# Fitting a minibinder to a basic patch on a thioesterase

Arginine and lysine pose a double problem for a binder: each ends in a positive charge that needs water or a polar partner, yet each has a hydrocarbon stem that can be buried. This site on an acyl-CoA thioesterase from Sphingomonadales displays several such side chains, mostly on loops. Which kinds of residue should an 85-residue minibinder set against them?

Target sequence: MADSFRMALNPAPEDIDENGHVNNIVYVKWLQDVATSHWAAIAPAEAQARYLWVISRQEIDYRAPSFAGETLQAETWAENPKGARFDRYTRITGPDGSLRVQAKTTWVIMDRELKRPARLRPELIALFLKS

Starting binder: GEEDEVLEEEEANIEFKNPNPNADVERISETEFEILLMDMDGNELSKKIVPANTTIKDLEKIVVEMAVKATGLDPSDFEVIKRVR

Modelled complex:
Amino acid sequence: MADSFRMALNPAPEDIDENGHVNNIVYVKWLQDVATSHWAAIAPAEAQARYLWVISRQEIDYRAPSFAGETLQAETWAENPKGARFDRYTRITGPDGSLRVQAKTTWVIMDRELKRPARLRPELIALFLKS
Amino acid sequence: GEEDEVLEEEEANIEFKNPNPNADVERISETEFEILLMDMDGNELSKKIVPANTTIKDLEKIVVEMAVKATGLDPSDFEVIKRVR
């Protein structure tokens, strides 16, 4: 069972487009921020020093607009580890609980020194799937 | 000599002259290693379990055979150039 990570997101004035909505490109940034924050929260220092993650593919559904002044909630978790690849799911909801964005991001774990994909070892997978 | 040497570490990466694919070796028990062959996009191409007493020389031969099978390329593409511990 995947263990989820939660993070608040607060649109800044510069994040709002001419239509009064959070610009779609801002969600791309937030998806990376949420993933990076999750890794930072769960990974031991030696894993953070040894590995980095790169995106292979990202699929984003823009379900409803978000607005200035809202505090949004991101929830993210990872599933389906295989080889060096892990699927990350993220949902961004509004203060009313409505779904604003959902995404599936395929991440590849890279060895910083060897500069190539590394095996997702059981202890690394367990960081995401415990509880 | 080195023909008798076994891998002492919990893991190693075997580098070929051709950098794609690559092989990662992990000890999965006191008695077994698992070899994982991956491409440069991080996809698993194959896995194989071998005894932990497999010599380094035999281990290198096995990973070359796995790479040839996965790619169809000539074994000369997969001359082992180093072992990263």

All structures and binding effects here are model predictions, and experiments might show something different. Each mutant is made from and compared with the reference, the best design so far, and every edit is to the binder.

## E44H

Problem. Binder loop residue E44 rests against target K82. What happens with histidine there?

Solution. The calculation disfavors it. H44 leaves target K82 to lie against G83 and hydrogen-bond to its backbone. The new bond probably fails to repay the loss of an acid beside a lysine.

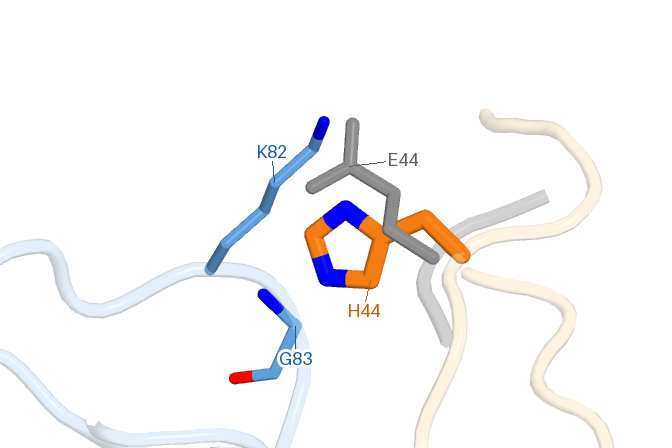
E44H near target K82 and G83, with the old side chain gray, the new one orange and target residues blue. Each close-up shows one of several predicted models, with close polar atoms joined by dashes; only those that persist from model to model count as bonds in the text.

## N22F

Problem. On binder strand 2, N22 touches target R116. How does phenylalanine compare?

Solution. N22F is favored by the calculation and becomes the reference. F22 covers target P117 as well as R116, suggesting that a broad ring suits the surface formed by proline and the arginine stem.

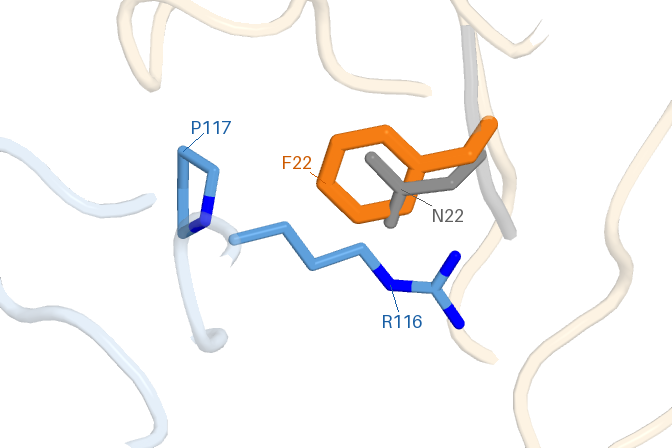
N22F with target R116 and P117.

## E15R and L36I

Problem. Binder E15, on strand 1, forms a salt bridge with target R116, while binder L36, on strand 3, lies against target R119. What follows from E15R with L36I?

Solution. The pair is disfavored. I36 still meets target R119, but R15 finds no lasting partner, and binder D24 loses its backbone hydrogen bond to R119. Charge reversal is a plausible cause, though neither edit is isolated.

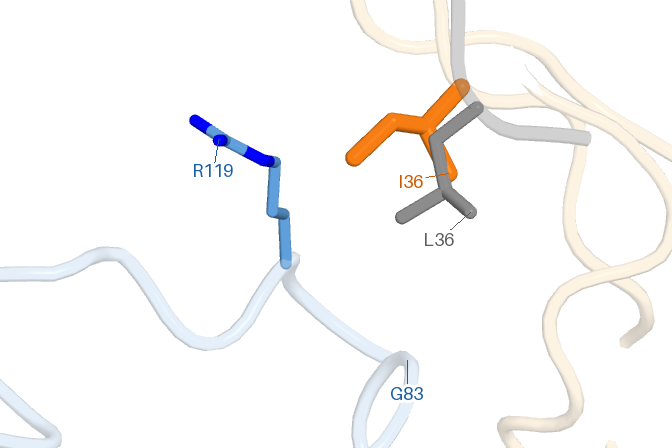
L36I with target G83 and R119.

## E11Q and L36W

Problem. On strand 1, binder E11 pairs with the charges of target R50 and R121, and binder L36 touches target R119. What do glutamine and tryptophan do in their places?

Solution. The calculation shows no real preference, so the reference stays. Q11 only grazes target R50, and W36 keeps contact with R119. Position 36 apparently has room for a larger residue.

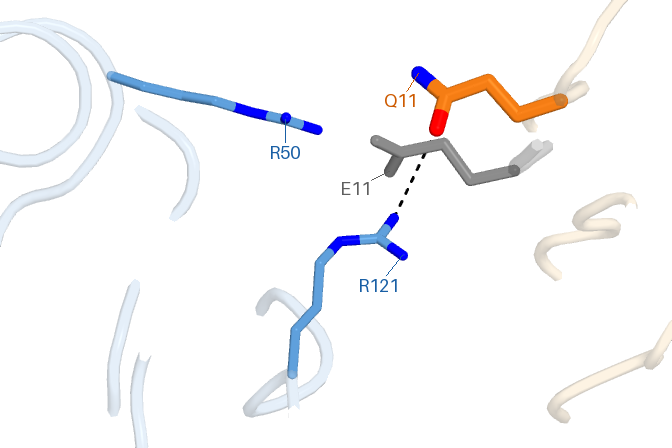
E11Q with target R50 and R121.

## E11Q

Problem. What if E11Q alone removes the acid facing target R50 and R121?

Solution. The mutant is about level with the reference and is not kept. Q11 leans on target R121 without salt bridges, which implies that those bridges contribute little net benefit.

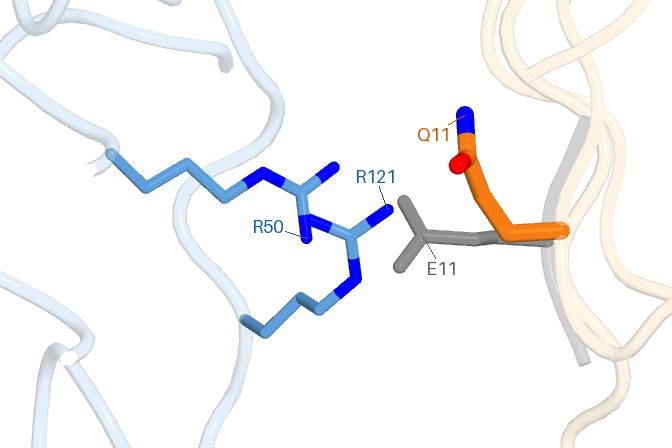
E11Q as a single edit, with target R50 and R121.

## E44R

Problem. Binder E44 lies against target K82. How does arginine fare in this loop?

Solution. It is disfavored by the calculation. R44 still touches target K82 but brings like charges together, so repulsion is the likely cost.

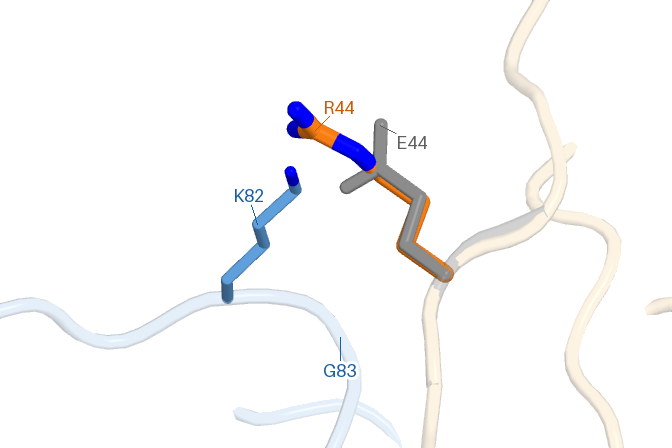
E44R beside target K82 and G83.

## E11I, F22D, M40K and E44P

Problem. Binder E11 bridges to target R50 and R121, binder F22 and loop residue M40 cover target R116 and P117, and binder E44 meets target K82. What comes of combining E11I, F22D, M40K and E44P?

Solution. The calculation strongly disfavors the mutant. D22 gains a salt bridge to target R116 and P44 stays against K82, but I11 disengages and K40 scarcely reaches P117. Stripping the nonpolar cover from target R116 and P117 may outweigh the new charge pair.

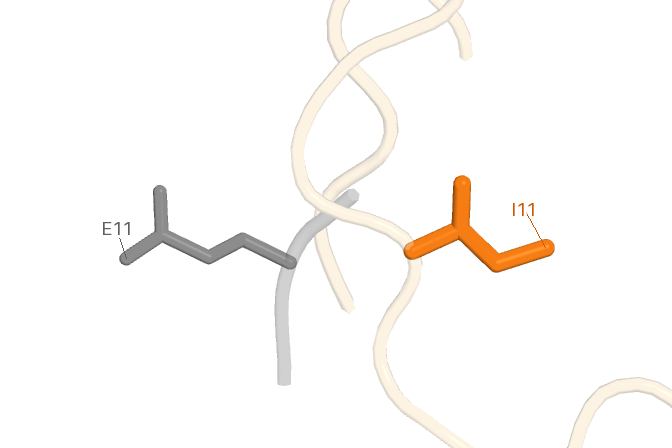
E11I, with the old binder laid onto the new pose and no target residue close enough to draw.

## E11D, N13H, L36D and E44D

Problem. Binder E11 pairs with target R50 and R121, while binder N13 (strand 1), L36 and E44 touch target R116, R119 and K82, respectively. What about histidine at 13 and aspartate at the others?

Solution. This set is heavily disfavored. D11 and D44 largely lose contact, and H13 shifts to target L114. D36 forms a salt bridge with target R119 while binder D24 loses its hold there, so the neighboring acids may be competing.

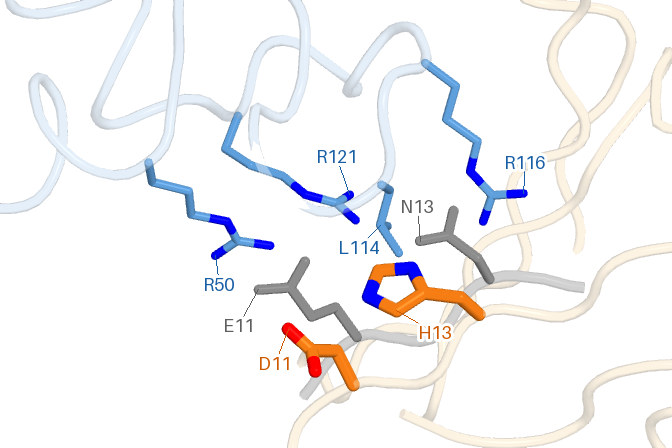
N13H and E11D with target R50, L114, R116 and R121.

## E11Q, F22Y, E26D and M38Q

Problem. Binder E11 bridges to target R50 and R121, and binder E26 (strand 2) to R119 and R121. Binder F22 covers target R116 and P117, and binder M38 (strand 3) lies on G83, A84 and R119. How do E11Q, F22Y, E26D and M38Q fare together?

Solution. They are strongly disfavored by the calculation. No reliable pose emerges, so contacts cannot explain the result. E11Q alone is neutral, which casts suspicion on the other edits.

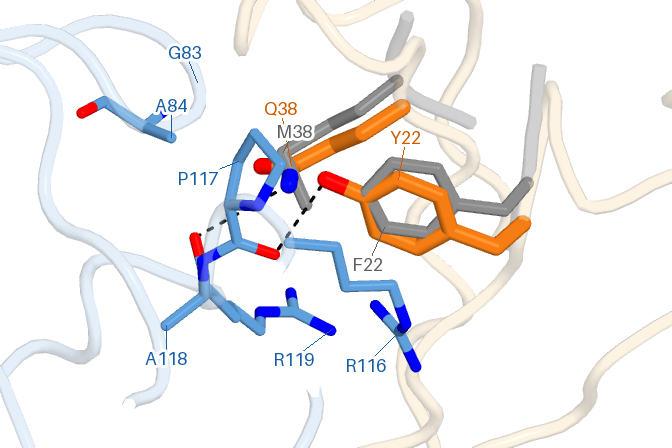
M38Q and F22Y with target G83, A84 and R116 through R119.

## N13W, E15L, D24Y and E26Q

Problem. Binder N13 and E15 meet target R116. On strand 2, binder D24 and E26 bridge to target R119 and R121, and D24 adds a backbone hydrogen bond to R119. What results from N13W, E15L, D24Y and E26Q?

Solution. The calculation disfavors them. W13 touches target L114, L15 touches R116, Y24 rests on R119, and Q26 hydrogen-bonds to it. Removing so much negative charge, along with the D24 hydrogen bond, probably costs more than these contacts return.

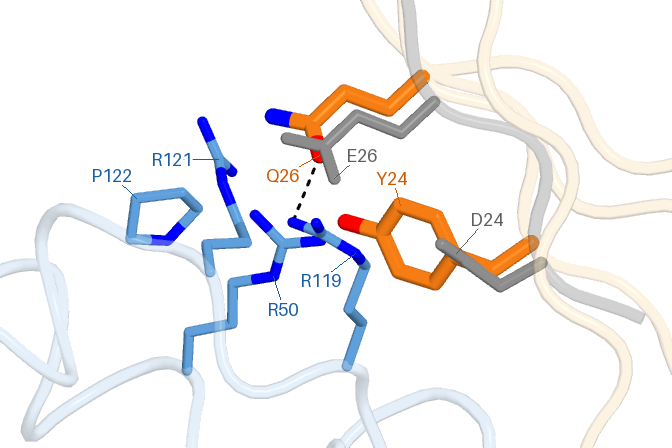
E26Q and D24Y with target R50, R119, R121 and P122.

## E26L and D41E

Problem. Binder E26 forms salt bridges with target R119 and R121, and binder loop residue D41 makes a backbone hydrogen bond to target R85. What is the effect of E26L with D41E?

Solution. Favored by the calculation, this pair joins the reference. L26 lies along target R119, and E41 preserves the bond to target R85. Leucine may shield the arginine stem while binder D24 and E34 satisfy its charge, but either edit could be responsible.

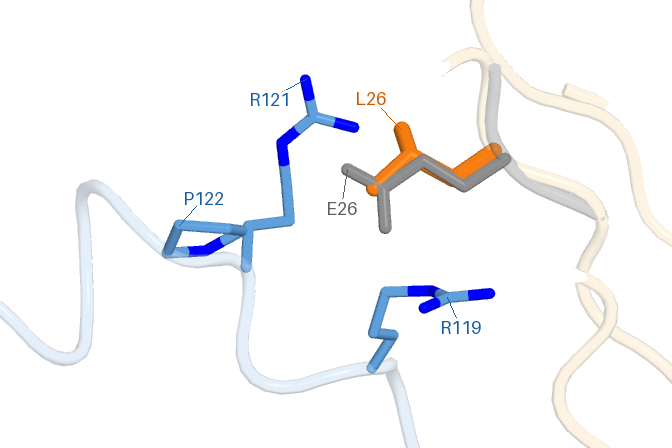
E26L with target R119, R121 and P122.

## E11K, L26Y, L36I and N43H

Problem. Binder E11 pairs with target R50 and R121, binder L26 and L36 touch target R119, and binder loop residue N43 hydrogen-bonds to target R85. How does a mutant with E11K, L26Y, L36I and N43H compare?

Solution. It is disfavored by a wide margin. Y26 and I36 maintain contact with target R119, but K11 puts positive charge near R50, and H43 touches target R85 without the hydrogen bond. Repulsion and the lost bond may each contribute.

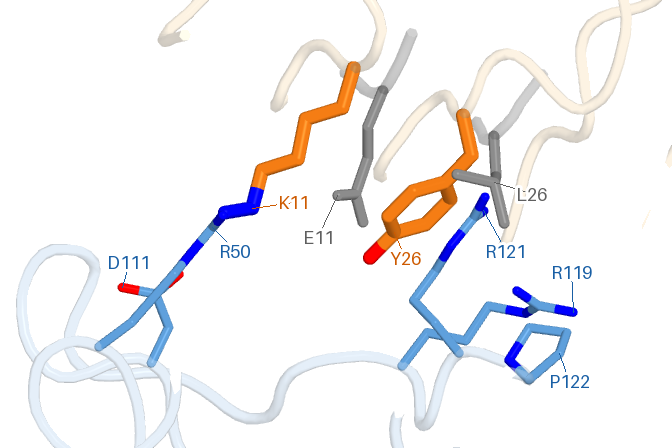
E11K and L26Y with target R50, D111, R119, R121 and P122.

## D24V, I35T, D39P and K47R

Problem. Binder D24 holds target R119. Binder I35 (strand 3) and D39 (loop) only brush target R119 and P117, respectively, and binder K47 (strand 4) has no stable contact. What do D24V, I35T, D39P and K47R do?

Solution. The calculation strongly disfavors them and cannot place the binder with confidence. Valine cannot reproduce the polar bonds of aspartate, and proline might distort the loop, but these explanations remain conjecture.

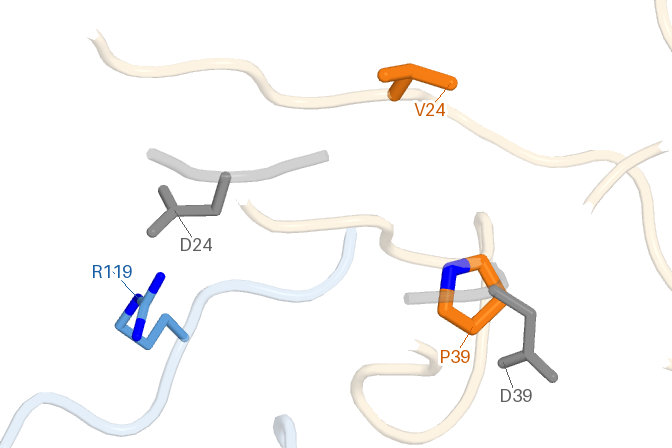
D24V and D39P with target R119, the mutant laid onto the earlier design's pose.

## E34D and M38L

Problem. On strand 3, binder E34 has a salt bridge and a backbone hydrogen bond to target R119, while binder M38 spans target G83, A84, A118 and R119. What happens when E34D and M38L shorten them?

Solution. The mutant is neither clearly favored nor disfavored, and the reference stands. D34 keeps the same bonds, while L38 touches only target G83. The longer side chains seem dispensable.

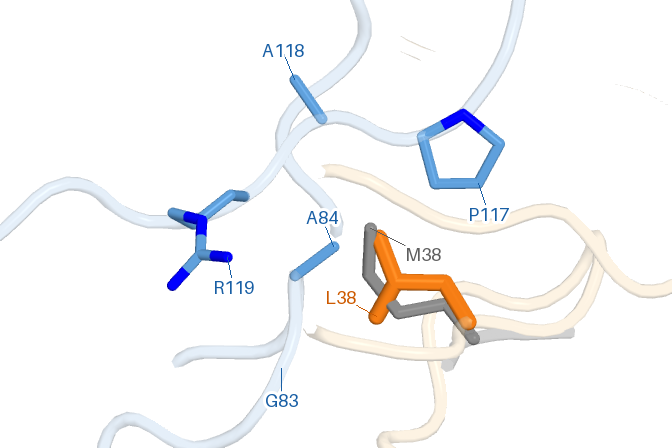
M38L with target G83, A84, P117, A118 and R119.

## E11M, V25E, I35W and G42L

Problem. Binder E11 bridges to target R50 and R121, and binder V25 (strand 2) and I35 skim target R119. Binder loop residue G42 hydrogen-bonds to target A84, backbone to backbone. What follows from E11M, V25E, I35W and G42L?

Solution. The combination is heavily disfavored and yields no trustworthy pose. Leucine might obstruct the close approach of the backbones, although this mutant cannot single out a cause.

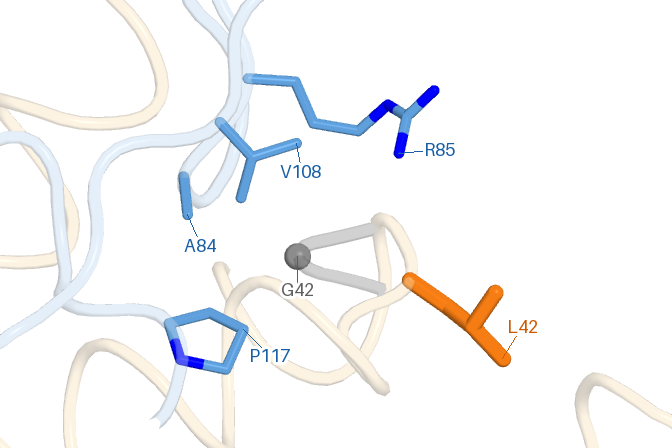
G42L with target A84, R85, V108 and P117, the mutant laid onto the earlier design's pose.

## E9G, E15F, E34D and M38L

Problem. Binder loop residue E9 has no lasting target contact, and binder E15 lies on target R116 in a salt bridge. What if E9G and E15F accompany E34D and M38L, the edits facing target R119 and G83?

Solution. The calculation favors this mutant, and all its edits enter the reference. F15 rests on target R116, D34 keeps its bonds, L38 meets target G83 and A118, and G9 stays clear. Binder P19 gains a backbone hydrogen bond to target R116. Since E34D with M38L is neutral, a ring against arginine is an attractive explanation, though E9G may contribute.

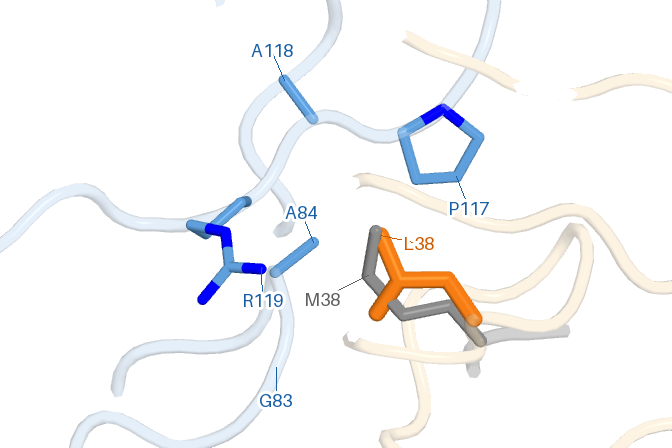
M38L in this combination, with target G83, A84, P117, A118 and R119.

## E11K, L26K, E41F and E44K

Problem. Binder E11 pairs with target R50 and R121, while binder L26, E41 and E44 meet target R119, R85 and K82, respectively. What about phenylalanine at 41 and lysine at the others?

Solution. These edits are strongly disfavored by the calculation, leaving no dependable pose. Lysines facing an already positive surface probably repel it, and the role of E41F is unresolved.

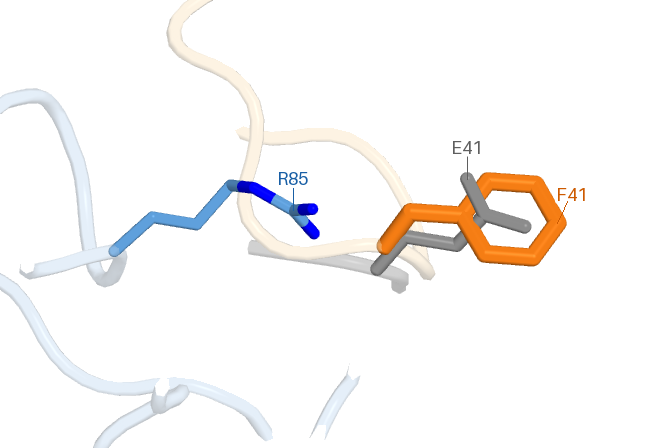
E41F with target R85, the mutant laid onto the earlier design's pose.

## G42D

Problem. The backbone of binder G42 bonds to that of target A84, next to target R85. How does aspartate fare here?

Solution. The calculation disfavors it sharply, and the binder's placement becomes uncertain. This lone edit suggests that the loop needs glycine's small size or unusual backbone angles, consistent with the earlier mutant containing G42L.

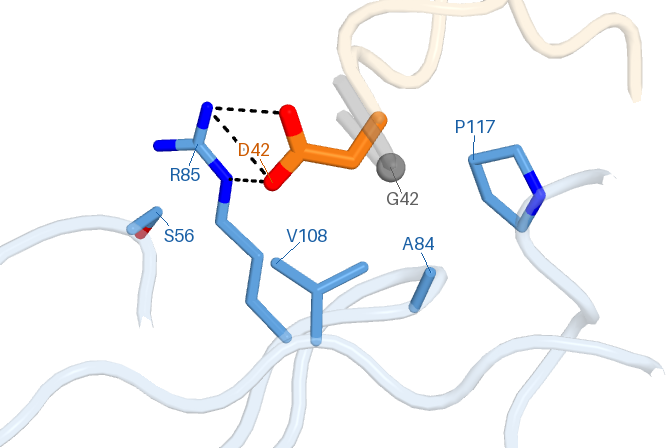
G42D with target S56, A84, R85, V108 and P117.

## P75A

Problem. Binder P75 sits in a loop without steady target contact. Does alanine change anything?

Solution. The calculation is essentially indifferent, and the reference is retained. A75 also stays off the target, which likely explains the result.

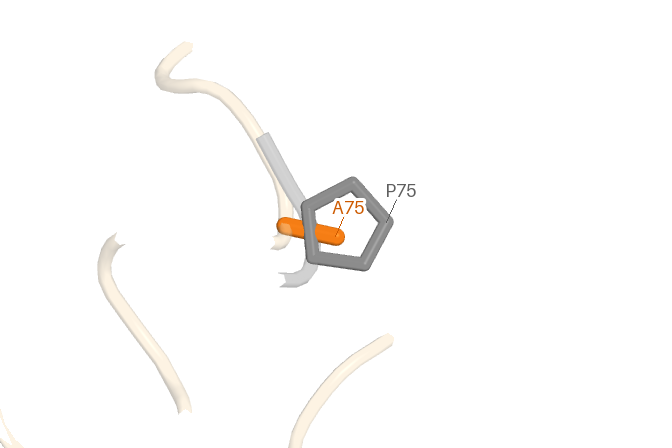
P75A, with no target residue near enough to draw.

## The resulting design

The best design overall carries E9G, E15F, N22F, E26L, E34D, M38L and D41E. It is strongly favored over the start by the calculation, and its interface is predicted with confidence.

Final binder: GEEDEVLEGEEANIFFKNPNPFADVLRISETEFDILLLDMEGNELSKKIVPANTTIKDLEKIVVEMAVKATGLDPSDFEVIKRVR

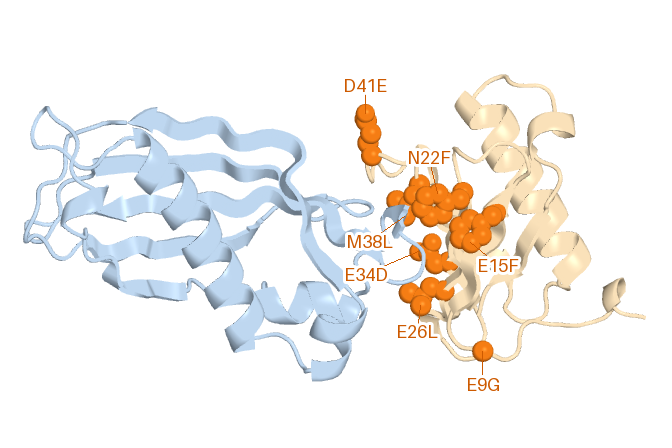
The final complex, with the target pale blue, the binder pale orange and side chains that differ from the start as orange spheres.

## What this target wants

The predictions favor nonpolar cover for the target's arginines, combined with selected acids. Target R116 and P117 suit an aromatic ring at binder position 22, the clearest single gain, accompanied by binder F15 and M40. Around target R119, the favored arrangement has acids at binder positions 24 and 34 and nonpolar residues at 26 and 36.

Along target K82 through R85, the predictions favor methionine or leucine at binder position 38, glycine at 42 and glutamate at 44, with binder E41 and N43 supplying hydrogen bonds. Binder position 11 can trade its charge for glutamine at little predicted cost.

The clearest things to avoid are replacing binder G42 and placing a positive charge beside target K82. Combined edits also argue, less directly, against positive residues facing the target's arginines, against replacing binder D24, and against uncovering target P117.